Scientist: The target is an iron-sulfur cluster assembly accessory protein from a Thermoplasmata archaeon: MVTIEVTPSAREQVLKIMEKQGKPDSALRLYVQGGGCSGLSYGMSFDKLETGDEVAYREDGLTVVVDHASAPLLEGLKVDFLMGLEESGFKIYNPNAKETCSCGKSFSA

The starting binder is a nanobody: QLQLVESGGGLVQAGGSMRLSCAASRNLDLYKVGWHRQAPGKQRELVAKIALDETAYADSVKGRFTISRDNTKNTVYLQMNSLKVEDTAVYYCAAREFFRSEEYWGQGTQVTVSS

Predicted complex (target, then binder):
Amino acid sequence: MVTIEVTPSAREQVLKIMEKQGKPDSALRLYVQGGGCSGLSYGMSFDKLETGDEVAYREDGLTVVVDHASAPLLEGLKVDFLMGLEESGFKIYNPNAKETCSCGKSFSA
Amino acid sequence: QLQLVESGGGLVQAGGSMRLSCAASRNLDLYKVGWHRQAPGKQRELVAKIALDETAYADSVKGRFTISRDNTKNTVYLQMNSLKVEDTAVYYCAAREFFRSEEYWGQGTQVTVSS
């Protein structure tokens, strides 16, 4: 079973975007795919909970799911939201990453 | 692939206003979008950024420039007020999906502020 942390600021921003997309009852899906400068990259989507999904986080109206294949690479992940000129948008802190690309958006494990 | 097209540039008198548009080929809800500018002989600089509904600005444009978006039109705007000659530059929009490394850029639109 995978467990992730979502900060209050990140949860609030995810809920706002789901409302704007007309999907207030959806789950946030986090996943890992091949690609990027370090070999693996993260992705996100808003869709319904499906058979085989693992619920990694559920608090205050936000459900975050991961597929079984991605779960080992996302264990202990922290998702935050930051807004400034130097740092902006969703930030991921992944304890499973051995290296992170200089851009911060891809990793190796 | 995401395509970005800027428009709205041109010649404007100092003290005037202008709005730039950045039209995207698809929805930008999961993107952070920035406006950059490059004046002749200078390095490109970020002047404004929007991620979801949160915004940030370079000190040189705070209070004068406003970034906004219209998700129904897949378009991000830069409203530029109280324009100065030093705002003369090619303005580019750039977008990056959250968690992705690839950044997409428009071709730029020239803004010229005359005294």

How does it sit?

Colleague: Its CDR2 lies against the target's Phe81, Met83 and following loop, with binder Leu52 and Asp53 reaching a helix. In CDR3, Phe98 and Phe99 cover a hydrophobic patch around target Phe90. All structures and outcomes here are predictions, not measurements. Numbering runs sequentially along each chain, without an antibody scheme.

Scientist: What does K32R+F99Y do?

Colleague: It ranks far lower than the start. Binder Lys32 originally hydrogen-bonds to the target's Ser88 backbone, while Phe99 rests against target Tyr42, Met44, Phe90 and Ile92. The mutant cannot be placed reliably. A hydroxyl may suit that greasy patch poorly, but either mutation could be responsible.

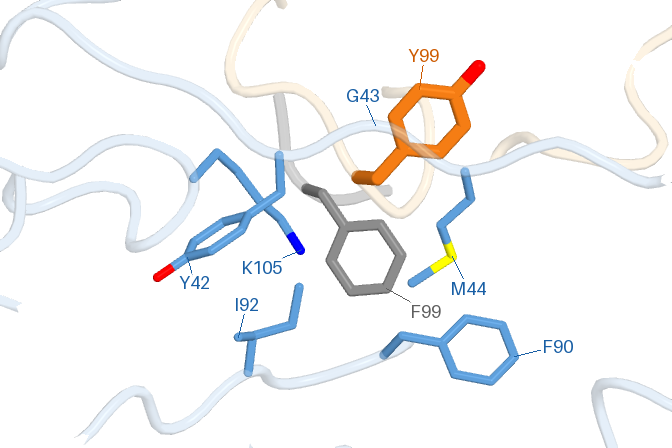
F99Y is shown near target Tyr42, Met44 and Phe90, with the old side chain gray, the new orange and target residues blue. Only one of the repeated predictions is pictured each time, with dashes for its possible hydrogen bonds; a bond that most other predictions lack is treated as absent in the text.

Scientist: And L30Y+L52Y?

Colleague: The calculation strongly disfavors it. Binder Leu30 touches target Ile17 and Phe46, and Leu52 fits between the target's helix and Phe81. With tyrosines, no dependable arrangement emerges, perhaps because the rings need too much room.

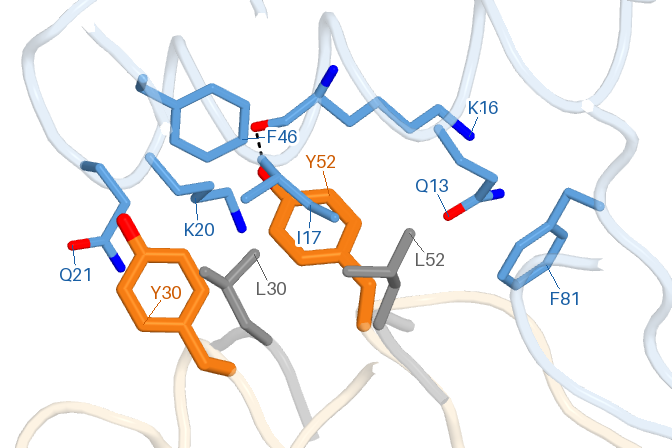
L30Y+L52Y is shown near target Ile17, Phe46 and Phe81.

Scientist: What about E54R?

Colleague: It ranks about level, so the start remains the current lead. Arginine lies against target Phe81 and Met83 as glutamate does, suggesting that the side chain's carbon stretch matters more here than its charge.

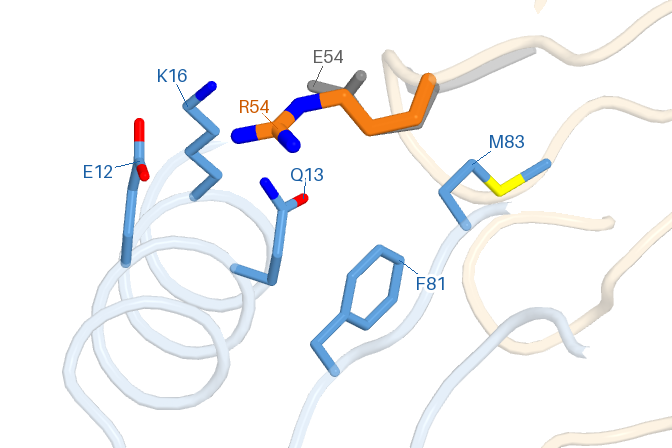
E54R is shown beside target Phe81 and Met83.

Scientist: How does A58V+F99L fare?

Colleague: It is a better predicted binder and becomes the current lead. Leu99 keeps phenylalanine's hydrophobic partners, and Val58, like alanine, only grazes target Leu85. Binder Lys49 gains hydrogen bonds to the target backbone at Gly84 and Leu85, while framework Leu46 loses its contact. Leucine may fit the patch more comfortably, though neither mutation is tested alone.

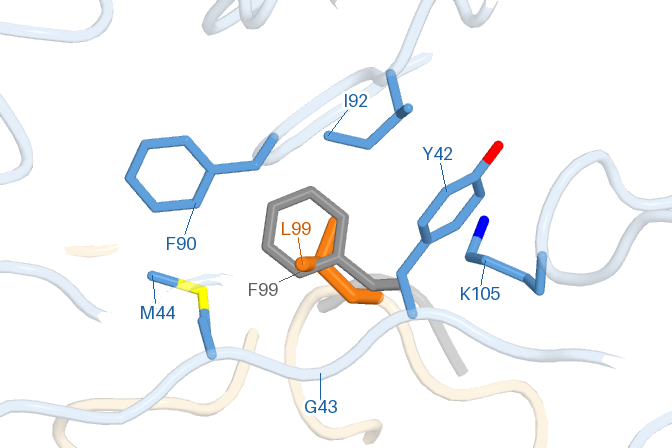
F99L is shown among target Tyr42, Met44, Phe90 and Ile92.

Scientist: What happens with L30V+I50F?

Colleague: Predicted affinity is far lower than the current lead's, and the binding geometry is uncertain. Valine shortens the side chain reaching target Ile17 and Phe46, while phenylalanine enlarges one that hardly reaches target Met83. This pair alone cannot separate their effects.

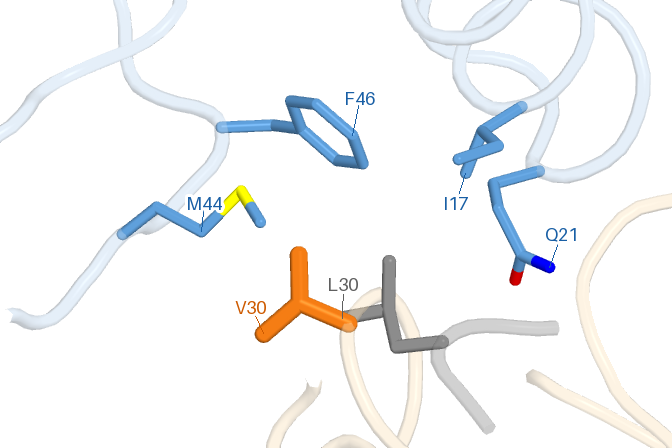
L30V is shown near target Ile17 and Phe46.

Scientist: And S101F?

Colleague: The ranking hardly moves, so serine stays. It touches target Lys105, and the ring additionally reaches Gly36, Cys37, Cys103 and Ser106. A broader contact surface need not improve a design.

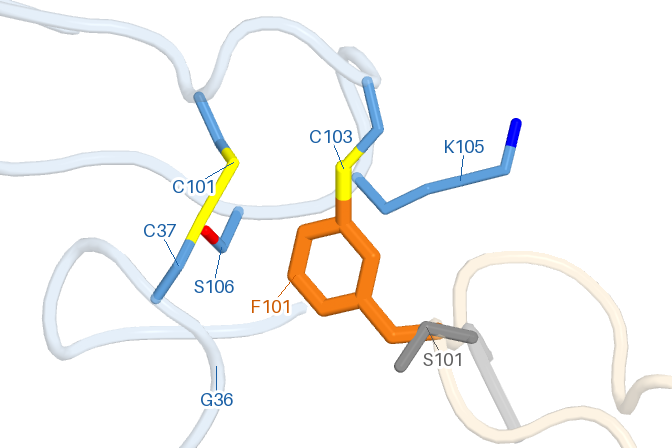
S101F is shown with target Cys37, Cys103 and Lys105.

Scientist: What about E54V+V58A?

Colleague: This mutant is a much poorer predicted binder. Val54 keeps target Met83 but loses Phe81, and Ala58 still only skims target Leu85. Binder Lys49 also loses its contacts with target Met83 and Gly84. Valine may be too short at 54, but reverting 58 could contribute.

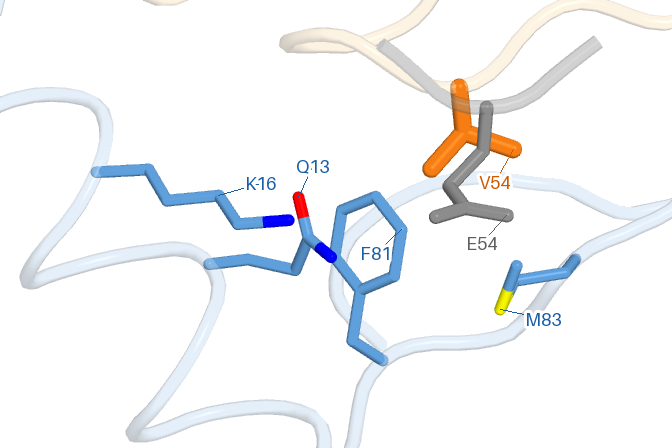
E54V is shown beside target Phe81 and Met83.

Scientist: How does R100L compare?

Colleague: It ranks far lower. In the current lead, Arg100 hydrogen-bonds to target Tyr31. Leucine's side chain cannot do that, and the mutant finds no convincing placement, which suggests this position needs a polar group.

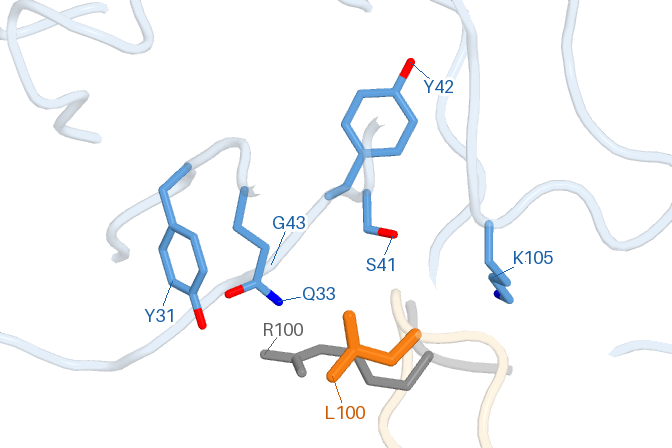
R100L is shown near target Tyr31 and Tyr42.

Scientist: And Y57L+L99K?

Colleague: It is heavily disfavored by the calculation, with no trustworthy docking. Binder Tyr57 only brushes target Leu85, whereas Leu99 occupies the hydrophobic patch. Burying a lysine's charge there is the likelier problem, although it is not isolated.

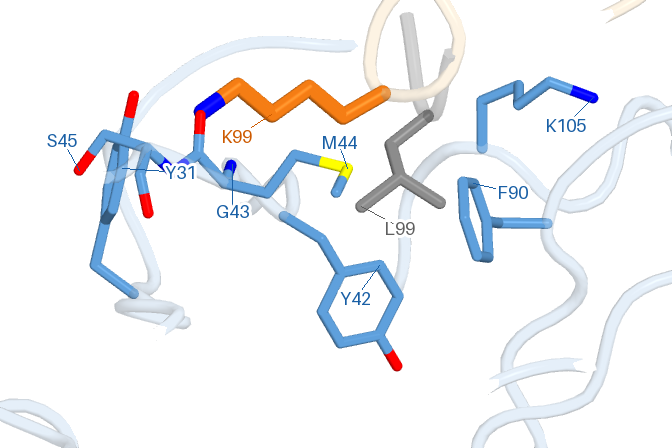
L99K is laid onto the earlier design's pose, near target Tyr42, Met44 and Phe90.

Scientist: What does K32V do?

Colleague: Predicted affinity is higher, making this the current lead. Valine gives up the hydrogen bond to the target's Ser88 backbone but still touches that residue, and binder Arg96 now bonds to the backbone instead. Removing a positive charge near target Lys105 may also relieve repulsion.

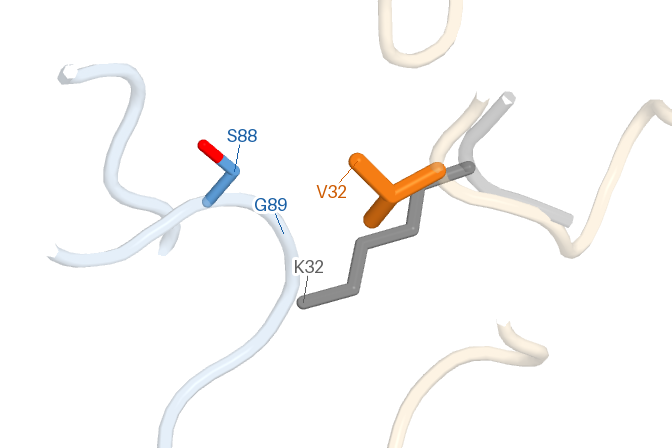
K32V is shown beside target Ser88 and Gly89.

Scientist: And L52V?

Colleague: It ranks higher and is carried forward. Valine retains target Gln13, Ile17 and Phe81 and adds Lys16. Nearby, binder Glu54 gains a hydrogen bond to Gln13 and a salt bridge to Lys16. The smaller hydrophobic side chain may let CDR2 settle against the helix.

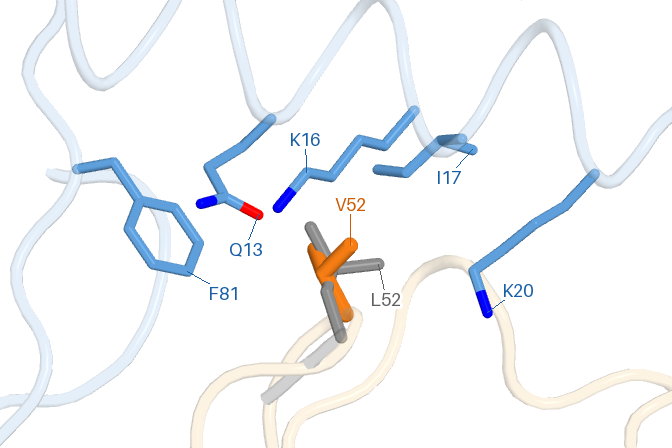
L52V is shown among target Gln13, Lys16, Ile17 and Phe81.

Scientist: What happens with V52F+D53N?

Colleague: Predicted affinity is much lower. The ring reaches target Val14 and Phe90, but Asn53 replaces the salt bridge to target Lys20 with a hydrogen bond, and binder Glu54 loses its own bridge. Crowding, lost charge pairing or both could outweigh the new contacts.

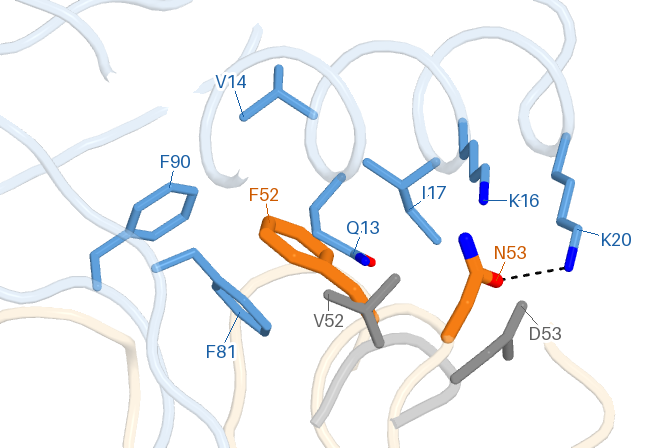
V52F+D53N is shown with target Gln13, Val14, Lys20 and Phe90.

Scientist: What about L30V alone?

Colleague: It ranks about the same and is not kept. Val30 holds target Phe46 but loses Ile17. Binder Glu54's salt bridge also disappears, so that bridge seems dispensable. The result points toward I50F as the trouble in L30V+I50F, although the background differs.

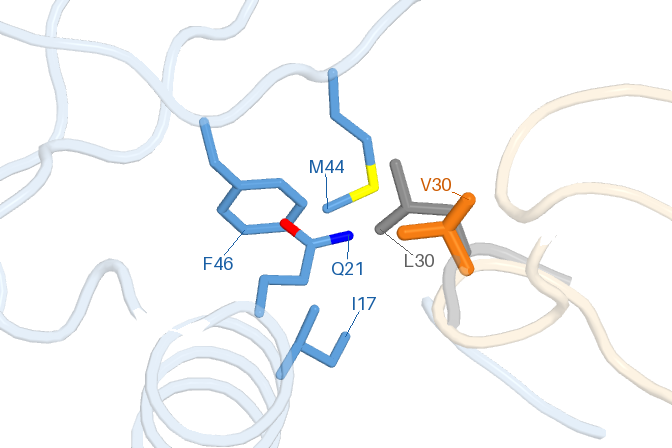
L30V is shown with target Ile17, Met44 and Phe46.

Scientist: How does E54L+R100Q fare?

Colleague: Predicted affinity is essentially unchanged, and the current lead stays. Leu54 gives up its polar bonds but still covers target Phe81 and Met83. Gln100 loses target Tyr31 yet keeps arginine's hydrogen bond to the Tyr42 backbone, which may explain why glutamine is tolerated where leucine is not.

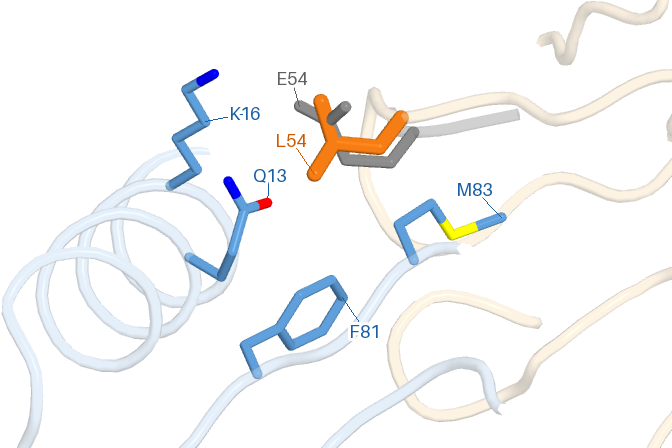
E54L is shown near target Gln13, Phe81 and Met83.

Scientist: And A51L?

Colleague: That is a far poorer predicted binder. Leucine keeps alanine's partners, target Phe81 and Met83, and adds Gly89. However, binder Leu30, Val32 and Val52 lose target Phe46, Ser88 and Phe81, respectively. The extra bulk probably wedges the surfaces apart.

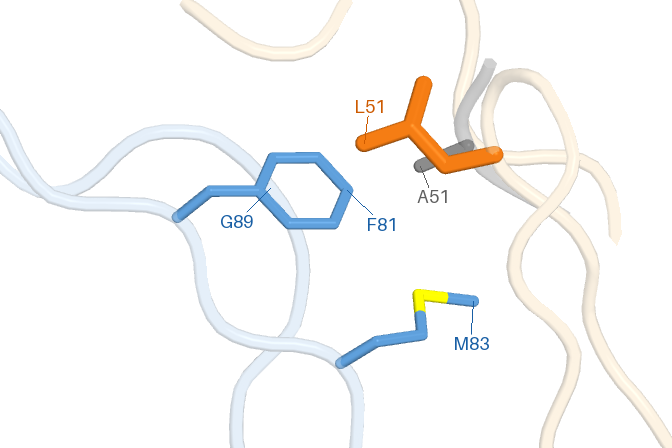
A51L is shown beside target Phe81, Met83 and Gly89.

Scientist: What does K49N do?

Colleague: The calculation has no clear preference, so lysine stays. Asparagine loses target Leu85 but keeps the Met83 contact and the hydrogen bonds to Ser88 and the Gly84 backbone. Hydrogen bonding appears to matter more here than charge.

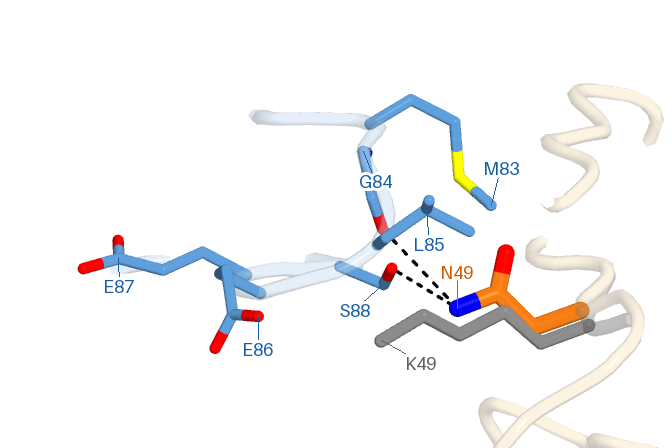
K49N is shown with target Met83, Gly84, Leu85 and Ser88.

Scientist: And V52Q+V58L?

Colleague: It ranks lower. Of valine's target partners, Gln52 retains only Ile17, while Leu58 preserves the contact with target Leu85. Binder Lys49 also loses target Met83 and Gly84. A longer, polar residue at 52 is a plausible cause, but the mutations are not separated.

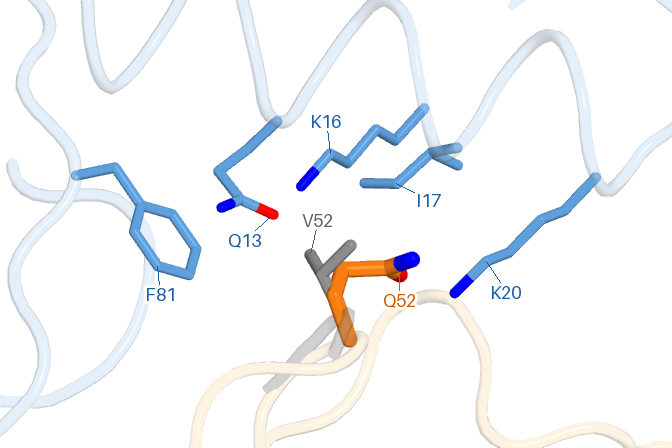
V52Q is shown near target Gln13, Ile17 and Phe81.

Scientist: Which design ranks highest overall?

Colleague: The one carrying K32V+L52V+A58V+F99L. It is a far better predicted binder than the start, with a confidently modelled interface: QLQLVESGGGLVQAGGSMRLSCAASRNLDLYVVGWHRQAPGKQRELVAKIAVDETAYVDSVKGRFTISRDNTKNTVYLQMNSLKVEDTAVYYCAAREFLRSEEYWGQGTQVTVSS

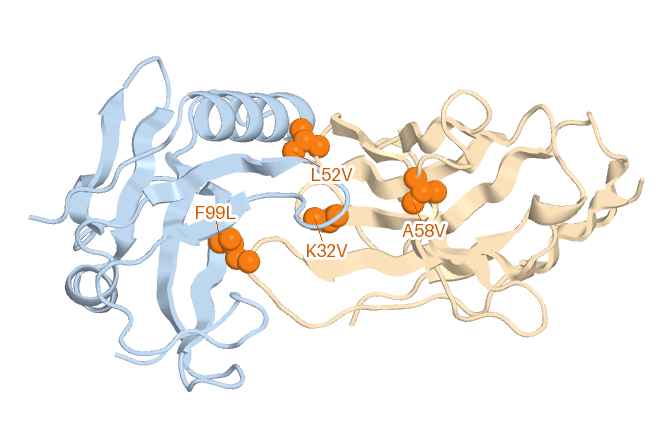
The whole final complex is shown with the target pale blue, the binder pale orange and side chains that differ from the start as orange spheres.

Scientist: So what does this target want from a binder?

Colleague: The predictions favor modestly sized hydrophobic side chains: leucine at binder position 99 on the patch around target Phe90, valine at 52 against the helix, alanine at 51 beside Phe81 and Met83, and uncharged valine at 32 by Ser88. Binder Val58 meets target Leu85, though its benefit cannot be separated from Leu99's.

Around these, they favor hydrogen-bonding side chains at binder positions 49 and 100, and enough length at 54 to reach target Phe81, whatever the charge. The best design also retains Phe98 on the hydrophobic patch and Asp53 paired with target Lys20.

They disfavor bulk at binder position 51 and leucine at 100. On the weaker evidence of paired mutations, they also argue against aromatic rings at 50 or 52, glutamine at 52, and polar or charged groups at 99.